# Tuning a minibinder against a bacterial DNA methyltransferase domain

The target is a bacterial 6-O-methylguanine DNA methyltransferase, DNA binding domain protein.

Target sequence: MAVDIASFRKDVYSIVASIPRGRVLSYGQVAWLTGHPTHCRLVGSVLHGAAESDGLPCHRVVNSAGRTVPGWQEQRRLLEAEGITFRPNGCVDMKKWQWKLE

Starting minibinder: DEFEEVLELAKSLSPKKRRKALKLVREIWKEVEELRDELENDPNLSPKKRAHIEHDIEDLIDNMKFIVKNYKAGLGDDDDDDQ

Folding the sequences together gives this model.
């Protein structure tokens, strides 16, 4: 059950760095890919601490409904600059823009 | 409740996949219960802090459903796990 935080952080960074411009992953997707599928909140914590480091595209991670981080208004602007569209409810159109890693 | 909804979603899984998926779902559900207890029992929560906890609960519930969906799609199984 215990997660090695340093190893988890490296995995999260690697996954997020791989998200193509114009695509998004959900926190649950990132957690799944690390091998720790129940740790979506820890993904969020790791990315919150990493936002300015190494140009990591943290803005490309949203929740499964496509909701952006509360209080981070620039996230939407960054995603729109990449061509990503939002639904009227303010969430990313995940059917169009979720990266499907197939 | 949301846990019962996820149990219903999981009914179509094989018994082995259902056990694996629900073990993960129960871990997340415990976290949901803890956050709901905090909402109910912490008299000092600011409106901003309350909203963050509510968003976290929403995300956790979505993750429970996502896990079951992945098991239904076959993404949760490695060849090693089927031995």
């Amino acid at each position: 059950m215990a997660v090695d935080i340093a190893s988890f952080r490296k995995d999260v960074y690697s996954i997020v760095a791989s998200i193509p411009r114009g695509r998004v992953l959900s926190y649950g997707q990132v957690a799944w890919l690390t091998g720790h599928p129940t740790h979506c909140r820890l993904v969020g914590s790791v990315l919150h601490g990493a936002a300015e480091s190494d140009g990591l595209p943290c803005h490309r991670v949203v929740n499964s409904a496509g909701r952006t981080v509360p209080g981070w208004q620039e996230q939407r602007r960054l995603l729109e600059a990449e061509g990503i569209t939002f639904r009227p409810n303010g969430c990313v159109d995940m059917k169009k823009w979720q990266w499907k890693l197939e | 409740d949301e846990f019962e909804e996820v149990l219903e979603l999981a009914k179509s899984l094989s018994p082995k996949k259902r056990r694996k998926a629900l073990k993960l779902v129960r871990e997340i559900w415990k976290e949901v219960e803890e956050l709901r207890d905090e909402l109910e029992n912490d008299p000092n929560l600011s409106p901003k802090k309350r909203a963050h906890i509510e968003h976290d609960i929403e995300d956790l519930i979505d993750n429970m459903k996502f896990i079951v969906k992945n098991y239904k799609a076959g993404l949760g199984d490695d060849d090693d796990d089927d031995q």

Every structure and binding outcome here comes from computational prediction, not measurement.

## Round 1: Leu24Ala and Ile67Phe

How would binding shift with Leu24Ala and Ile67Phe?

Result: It would likely weaken sharply, so the starting sequence remains the working design.

The binder's Leu24, on helix 2, originally rests against target Pro37 and Thr38, while its Ile67, on helix 3, meets target Trp32 and Pro37. The variant cannot be placed reliably. Alanine may leave a gap, or phenylalanine may crowd the patch.

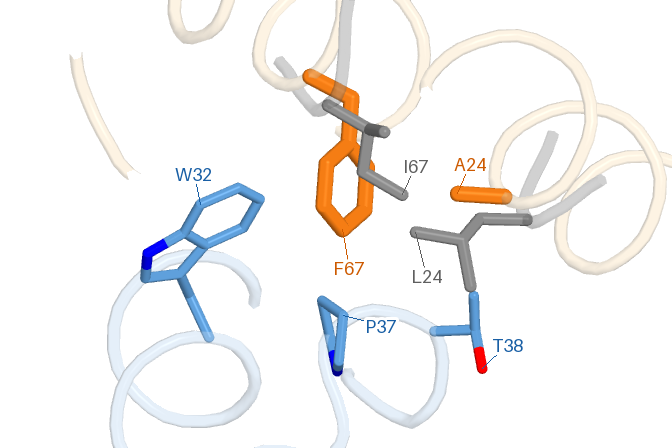
Leu24Ala and Ile67Phe, with old side chains gray, new ones orange, and target Trp32, Pro37 and Thr38 blue. Each close-up shows one of several predicted models, with close polar atoms joined by dashes; only those that persist from model to model count as bonds in the text.

## Round 2: Asp62Gln and Asn70Tyr

Do Asp62Gln and Asn70Tyr improve or worsen binding?

Result: They worsen predicted binding and are dropped.

On binder helix 3, Asp62 hydrogen-bonds to target Ser64, and Asn70 touches target Trp32. The larger replacements may fit poorly, but their placement is too uncertain to tell.

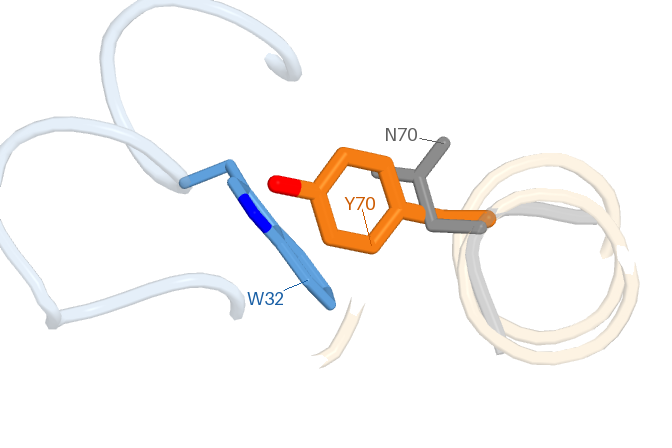
Asn70Tyr beside target Trp32, with the variant overlaid on the earlier design's pose.

## Round 3: His55Phe

If only improvements make the budget, does His55Phe qualify?

Result: It qualifies; predicted binding rises greatly, and Phe55 joins the working design.

Histidine at this helix 3 position contacts only target Pro70. Phenylalanine also reaches the target's Tyr27, Asn63, Arg67, Thr68 and Val69, suggesting that a nonpolar ring settles into this pocket better than a smaller, polar one. Nearby, binder Glu58 gains a hydrogen bond to target Asn63.

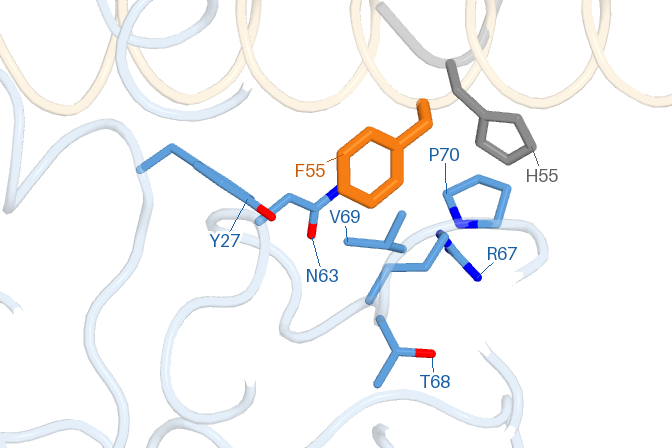
His55Phe among target Tyr27, Asn63 and Arg67 through Pro70.

## Round 4: Leu35Glu and Phe55Ile

What would Leu35Glu and Phe55Ile do to binding?

Result: It would probably become much weaker, so neither stays.

On binder helix 2, Glu35 trades leucine's packing against target Arg41 for a salt bridge. Binder Ile55 merely grazes target Pro70, giving up the rest of the pocket. Losing the ring is the likelier cause, though the mutations are not tested separately.

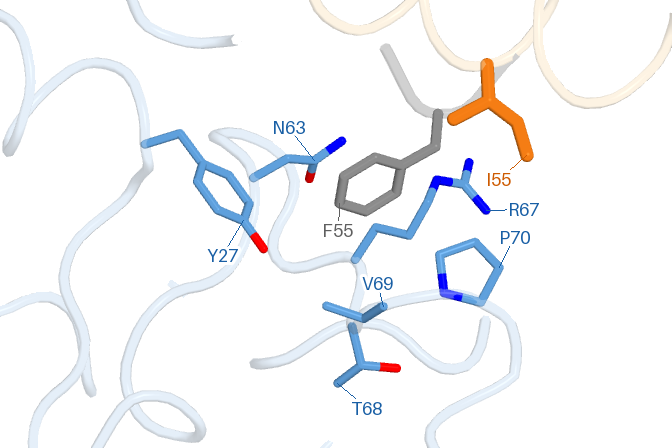
Phe55Ile with target Tyr27, Asn63 and Arg67 through Pro70.

## Round 5: Glu58Phe and Asp59Glu

Do Glu58Phe and Asp59Glu help or hurt?

Result: Neither; the pair is predicted to be about neutral and is not kept.

On binder helix 3, Phe58 lies against target Asn63 and Ala65 but forfeits glutamate's hydrogen bond to Asn63 and salt bridge to Arg67. The binder's longer Glu59 newly reaches target Cys40 and the Gly28 backbone. Gains and losses may cancel.

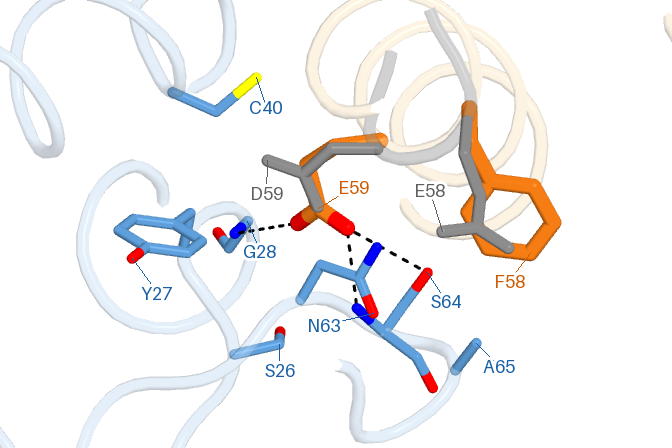
Glu58Phe and Asp59Glu near target Tyr27, Gly28, Cys40, Asn63, Ser64 and Ala65.

## Round 6: Asp62Ile and Asp77Tyr

Do Asp62Ile and Asp77Tyr earn a place?

Result: They do; predicted binding goes up, and both carry forward.

Binder Ile62 loses a hydrogen bond to target Ser64 but sits against both Ser64 and Ala65. In a binder loop, Asp77 has no lasting partner, whereas tyrosine covers target Trp32, Gly35 and Pro37 and hydrogen-bonds to the Trp32 backbone. Either mutation could help by burying more surface.

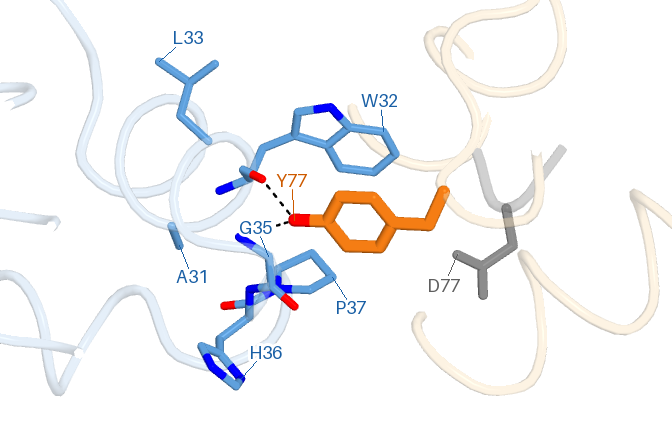
Asp77Tyr beside target Trp32, Gly35, His36 and Pro37.

## Round 7: Leu24Trp and Gly76Ile

How would binding respond to Leu24Trp and Gly76Ile?

Result: It would likely fall steeply, so the working design stands.

Binder Trp24 keeps leucine's partners, and Ile76 firms up the loop's faint contact with target Trp32. However, binder Phe66 loses target Gly28 and Gln29, and binder Tyr71 loses Trp32. Extra bulk or a less flexible loop may displace them.

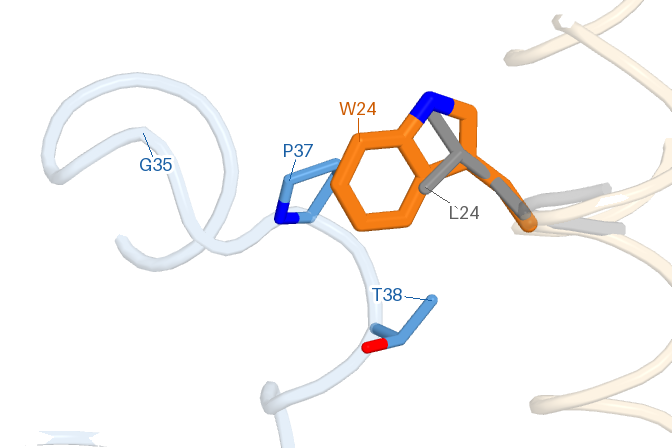
Leu24Trp near target Gly35, Pro37 and Thr38.

## Round 8: Glu58Leu and Asn70Gln

Is binding better or worse with Glu58Leu and Asn70Gln?

Result: Worse, by prediction, and both are discarded.

Binder Leu58 still touches target Ala65 but cannot make glutamate's polar bonds to target Asn63 and Arg67. Binder Gln70 stays against target Trp32, so the lost bonds are the more visible suspect.

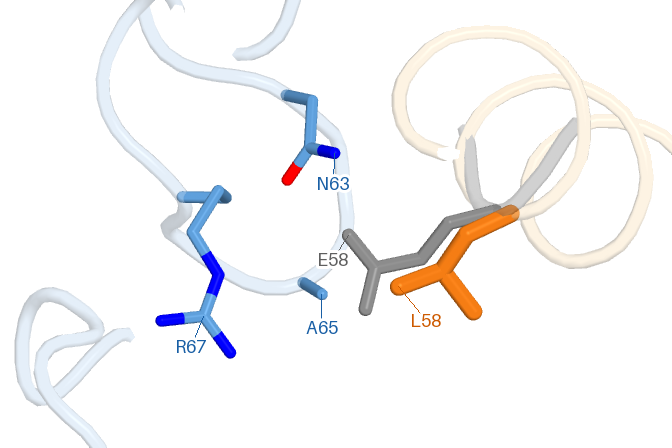
Glu58Leu with target Asn63, Ala65 and Arg67.

## Round 9: Asn63Thr and Asn70Met

Are the binder mutations Asn63Thr and Asn70Met worth paying for?

Result: Yes; computed binding improves, and both enter the working design.

On helix 3, the binder's Asn63 hydrogen-bonds to the backbone of target Pro37. Threonine instead bonds to target Ser64 and nestles against Gly28 and Cys40. Binder Met70 keeps the contact with target Trp32, whose ring plausibly suits a flexible, nonpolar neighbor. The credit cannot be divided.

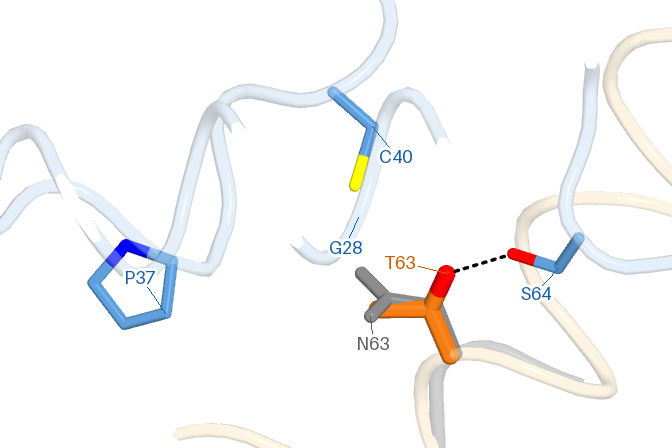
Binder Asn63Thr among target Gly28, Pro37, Cys40 and Ser64.

## Round 10: Ile67Glu and Met70Val

How would binding change with Ile67Glu and Met70Val?

Result: It would probably weaken, so neither is adopted.

Binder position 67 shifts from target Trp32 to Pro37, bringing a charge to a largely nonpolar patch. Binder Val70 still meets Trp32, but valine is shorter and less comfortable in a helix. Either could contribute.

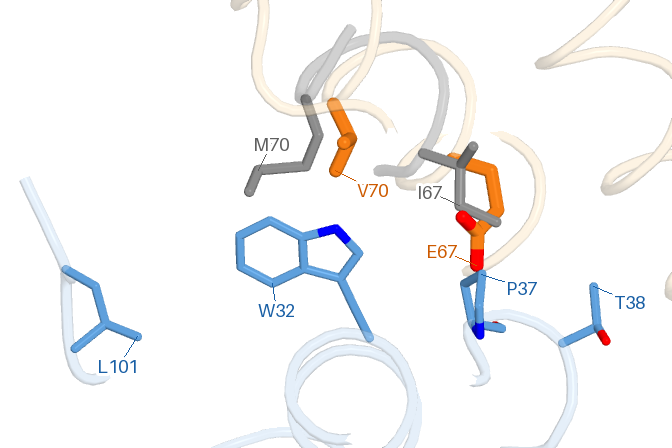
Ile67Glu and Met70Val near target Trp32, Pro37, Thr38 and Leu101.

## Round 11: Phe55Glu

Does Phe55Glu improve or worsen binding?

Result: It worsens predicted binding severely, and Phe55 stays.

Glutamate abandons the pocket and only brushes target Arg67, despite their opposite charges. Binder Ala51 and His52 also lose target Pro70. This lone mutation suggests that the ring anchors the surrounding stretch of helix.

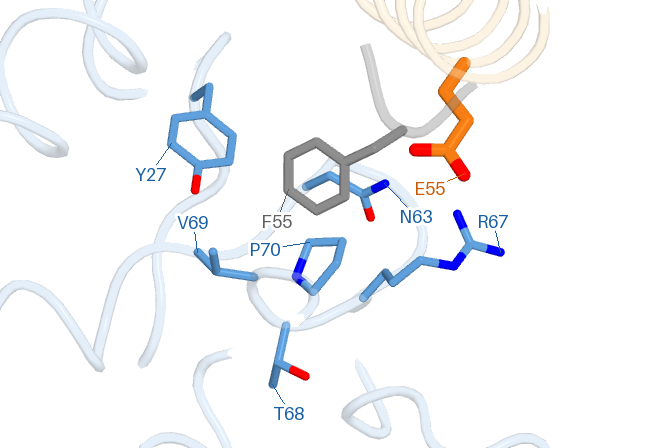
Phe55Glu with target Tyr27, Asn63 and Arg67 through Pro70.

## Round 12: Leu24Gln and Leu60Ser

Do Leu24Gln and Leu60Ser make the cut?

Result: They don't; predicted binding goes down.

Binder Gln24 retains target Pro37 and Thr38, but Ser60, on binder helix 3, loses leucine's contact with target Cys40. The salt bridge from binder Glu31 to target Arg41 also disappears. One or both leucines may supply nonpolar support that the replacements lack.

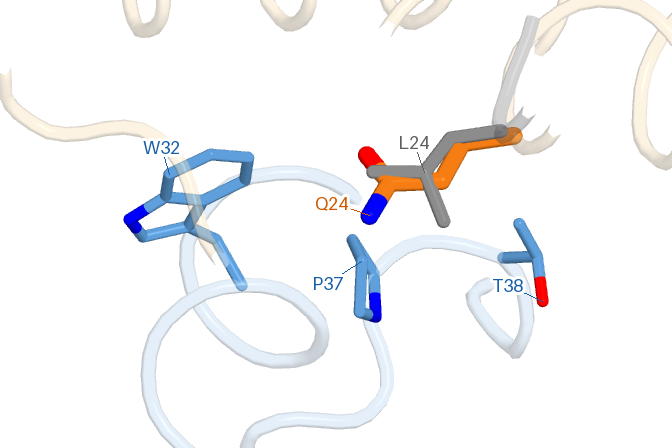
Leu24Gln beside target Trp32, Pro37 and Thr38.

## Round 13: Thr63Met and Phe66Trp

Where would Thr63Met and Phe66Trp take binding?

Result: It is expected to weaken, so the working design is unchanged.

Binder Met63 touches target Gly28 and Pro37, losing Cys40 and the hydrogen bond to Ser64. One helical turn along, binder Trp66 keeps target Gln29 and Trp32 but loses Leu101. The missing hydroxyl or the added bulk could be responsible.

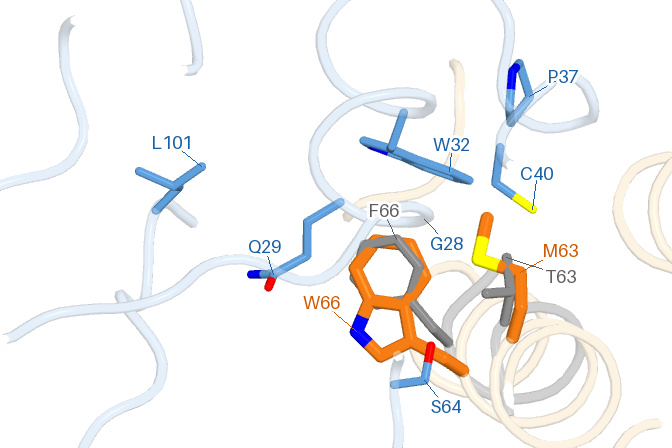
Thr63Met and Phe66Trp among target Gly28, Gln29, Trp32, Pro37, Cys40, Ser64 and Leu101.

## Round 14: Leu24Tyr and Phe55Trp

Do Leu24Tyr and Phe55Trp strengthen or weaken binding?

Result: They weaken modelled binding and are set aside.

Binder Tyr24 keeps leucine's partners, while Trp55 keeps the pocket contacts and adds hydrogen bonds to the backbone of target Arg67 and Thr68. With mixed gains and losses elsewhere, the contacts do not explain the decline.

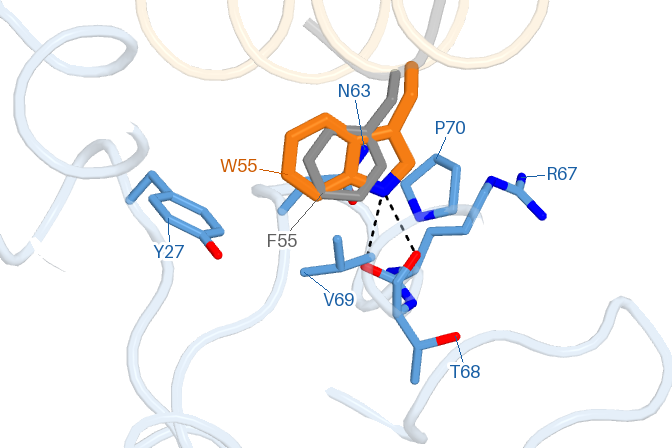
Phe55Trp among target Tyr27, Asn63 and Arg67 through Pro70.

## Round 15: Tyr77Phe

Does Tyr77Phe qualify as an upgrade?

Result: It doesn't; predicted binding is essentially flat, and Tyr77 remains.

Phenylalanine still covers target Trp32, Gly35 and Pro37 but lacks the hydrogen bond to the Trp32 backbone. Tyrosine's hydroxyl therefore seems to add little.

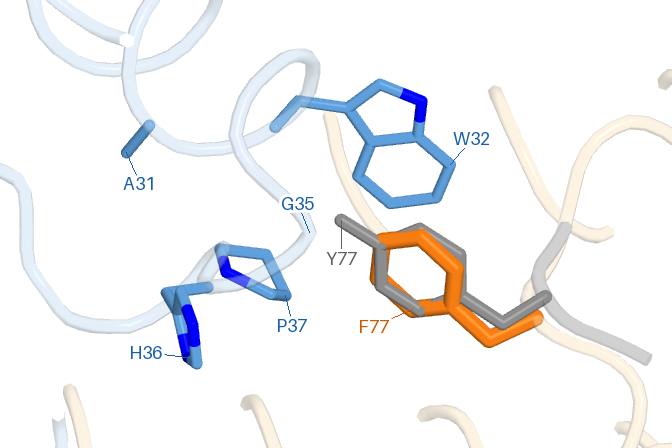
Tyr77Phe beside target Trp32, Gly35, His36 and Pro37.

## Round 16: Met70Val and Leu75Val

How would binding shift with Met70Val and Leu75Val?

Result: It is predicted to weaken, so both are left out.

Binder Val70 still contacts target Trp32. In the binder's loop, Val75 skims Trp32 but loses leucine's faint touch on target Leu101, which binder Phe66 also leaves. Shorter side chains may cover this patch less well.

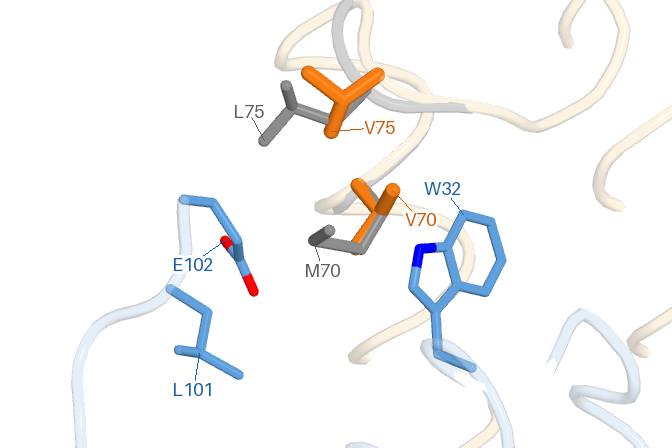
Met70Val and Leu75Val near target Trp32, Leu101 and Glu102.

## What this target wants from a binder

The best design comes from round 9 and carries His55Phe, Asp62Ile, Asn63Thr, Asn70Met and Asp77Tyr. It is predicted to bind far better than the start, with a confidently modelled interface.

Final sequence: DEFEEVLELAKSLSPKKRRKALKLVREIWKEVEELRDELENDPNLSPKKRAHIEFDIEDLIITMKFIVKMYKAGLGYDDDDDQ

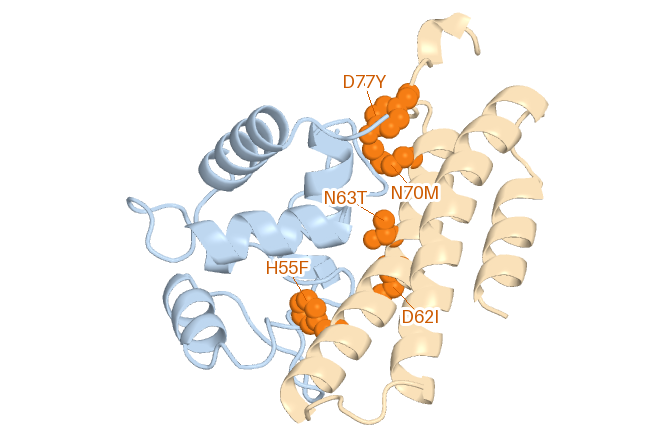
The final complex, with the target pale blue, the binder pale orange and side chains that differ from the start as orange spheres.

Above all, the predictions favor phenylalanine at binder position 55, in the pocket formed by target Tyr27, Asn63 and Arg67 through Pro70. Around target Trp32 they favor a nonpolar cluster: binder Phe66, Ile67, Met70, Tyr71 and an aromatic ring at 77.

Between these patches, the favored binder pairs the nonpolar Leu60 and Ile62 with polar groups: Glu58 for target Asn63 and Arg67, and Asp59 and Thr63 for target Ser64. It also keeps its acidic Glu31 and Asp56 beside target Arg41.

The predictions argue most directly against histidine or glutamate at binder position 55. Less certainly, because these mutations come in pairs, they discourage isoleucine or tryptophan there, replacing Leu24, shrinking Leu60 or Met70, enlarging Thr63 and Phe66, and putting a charge at 67.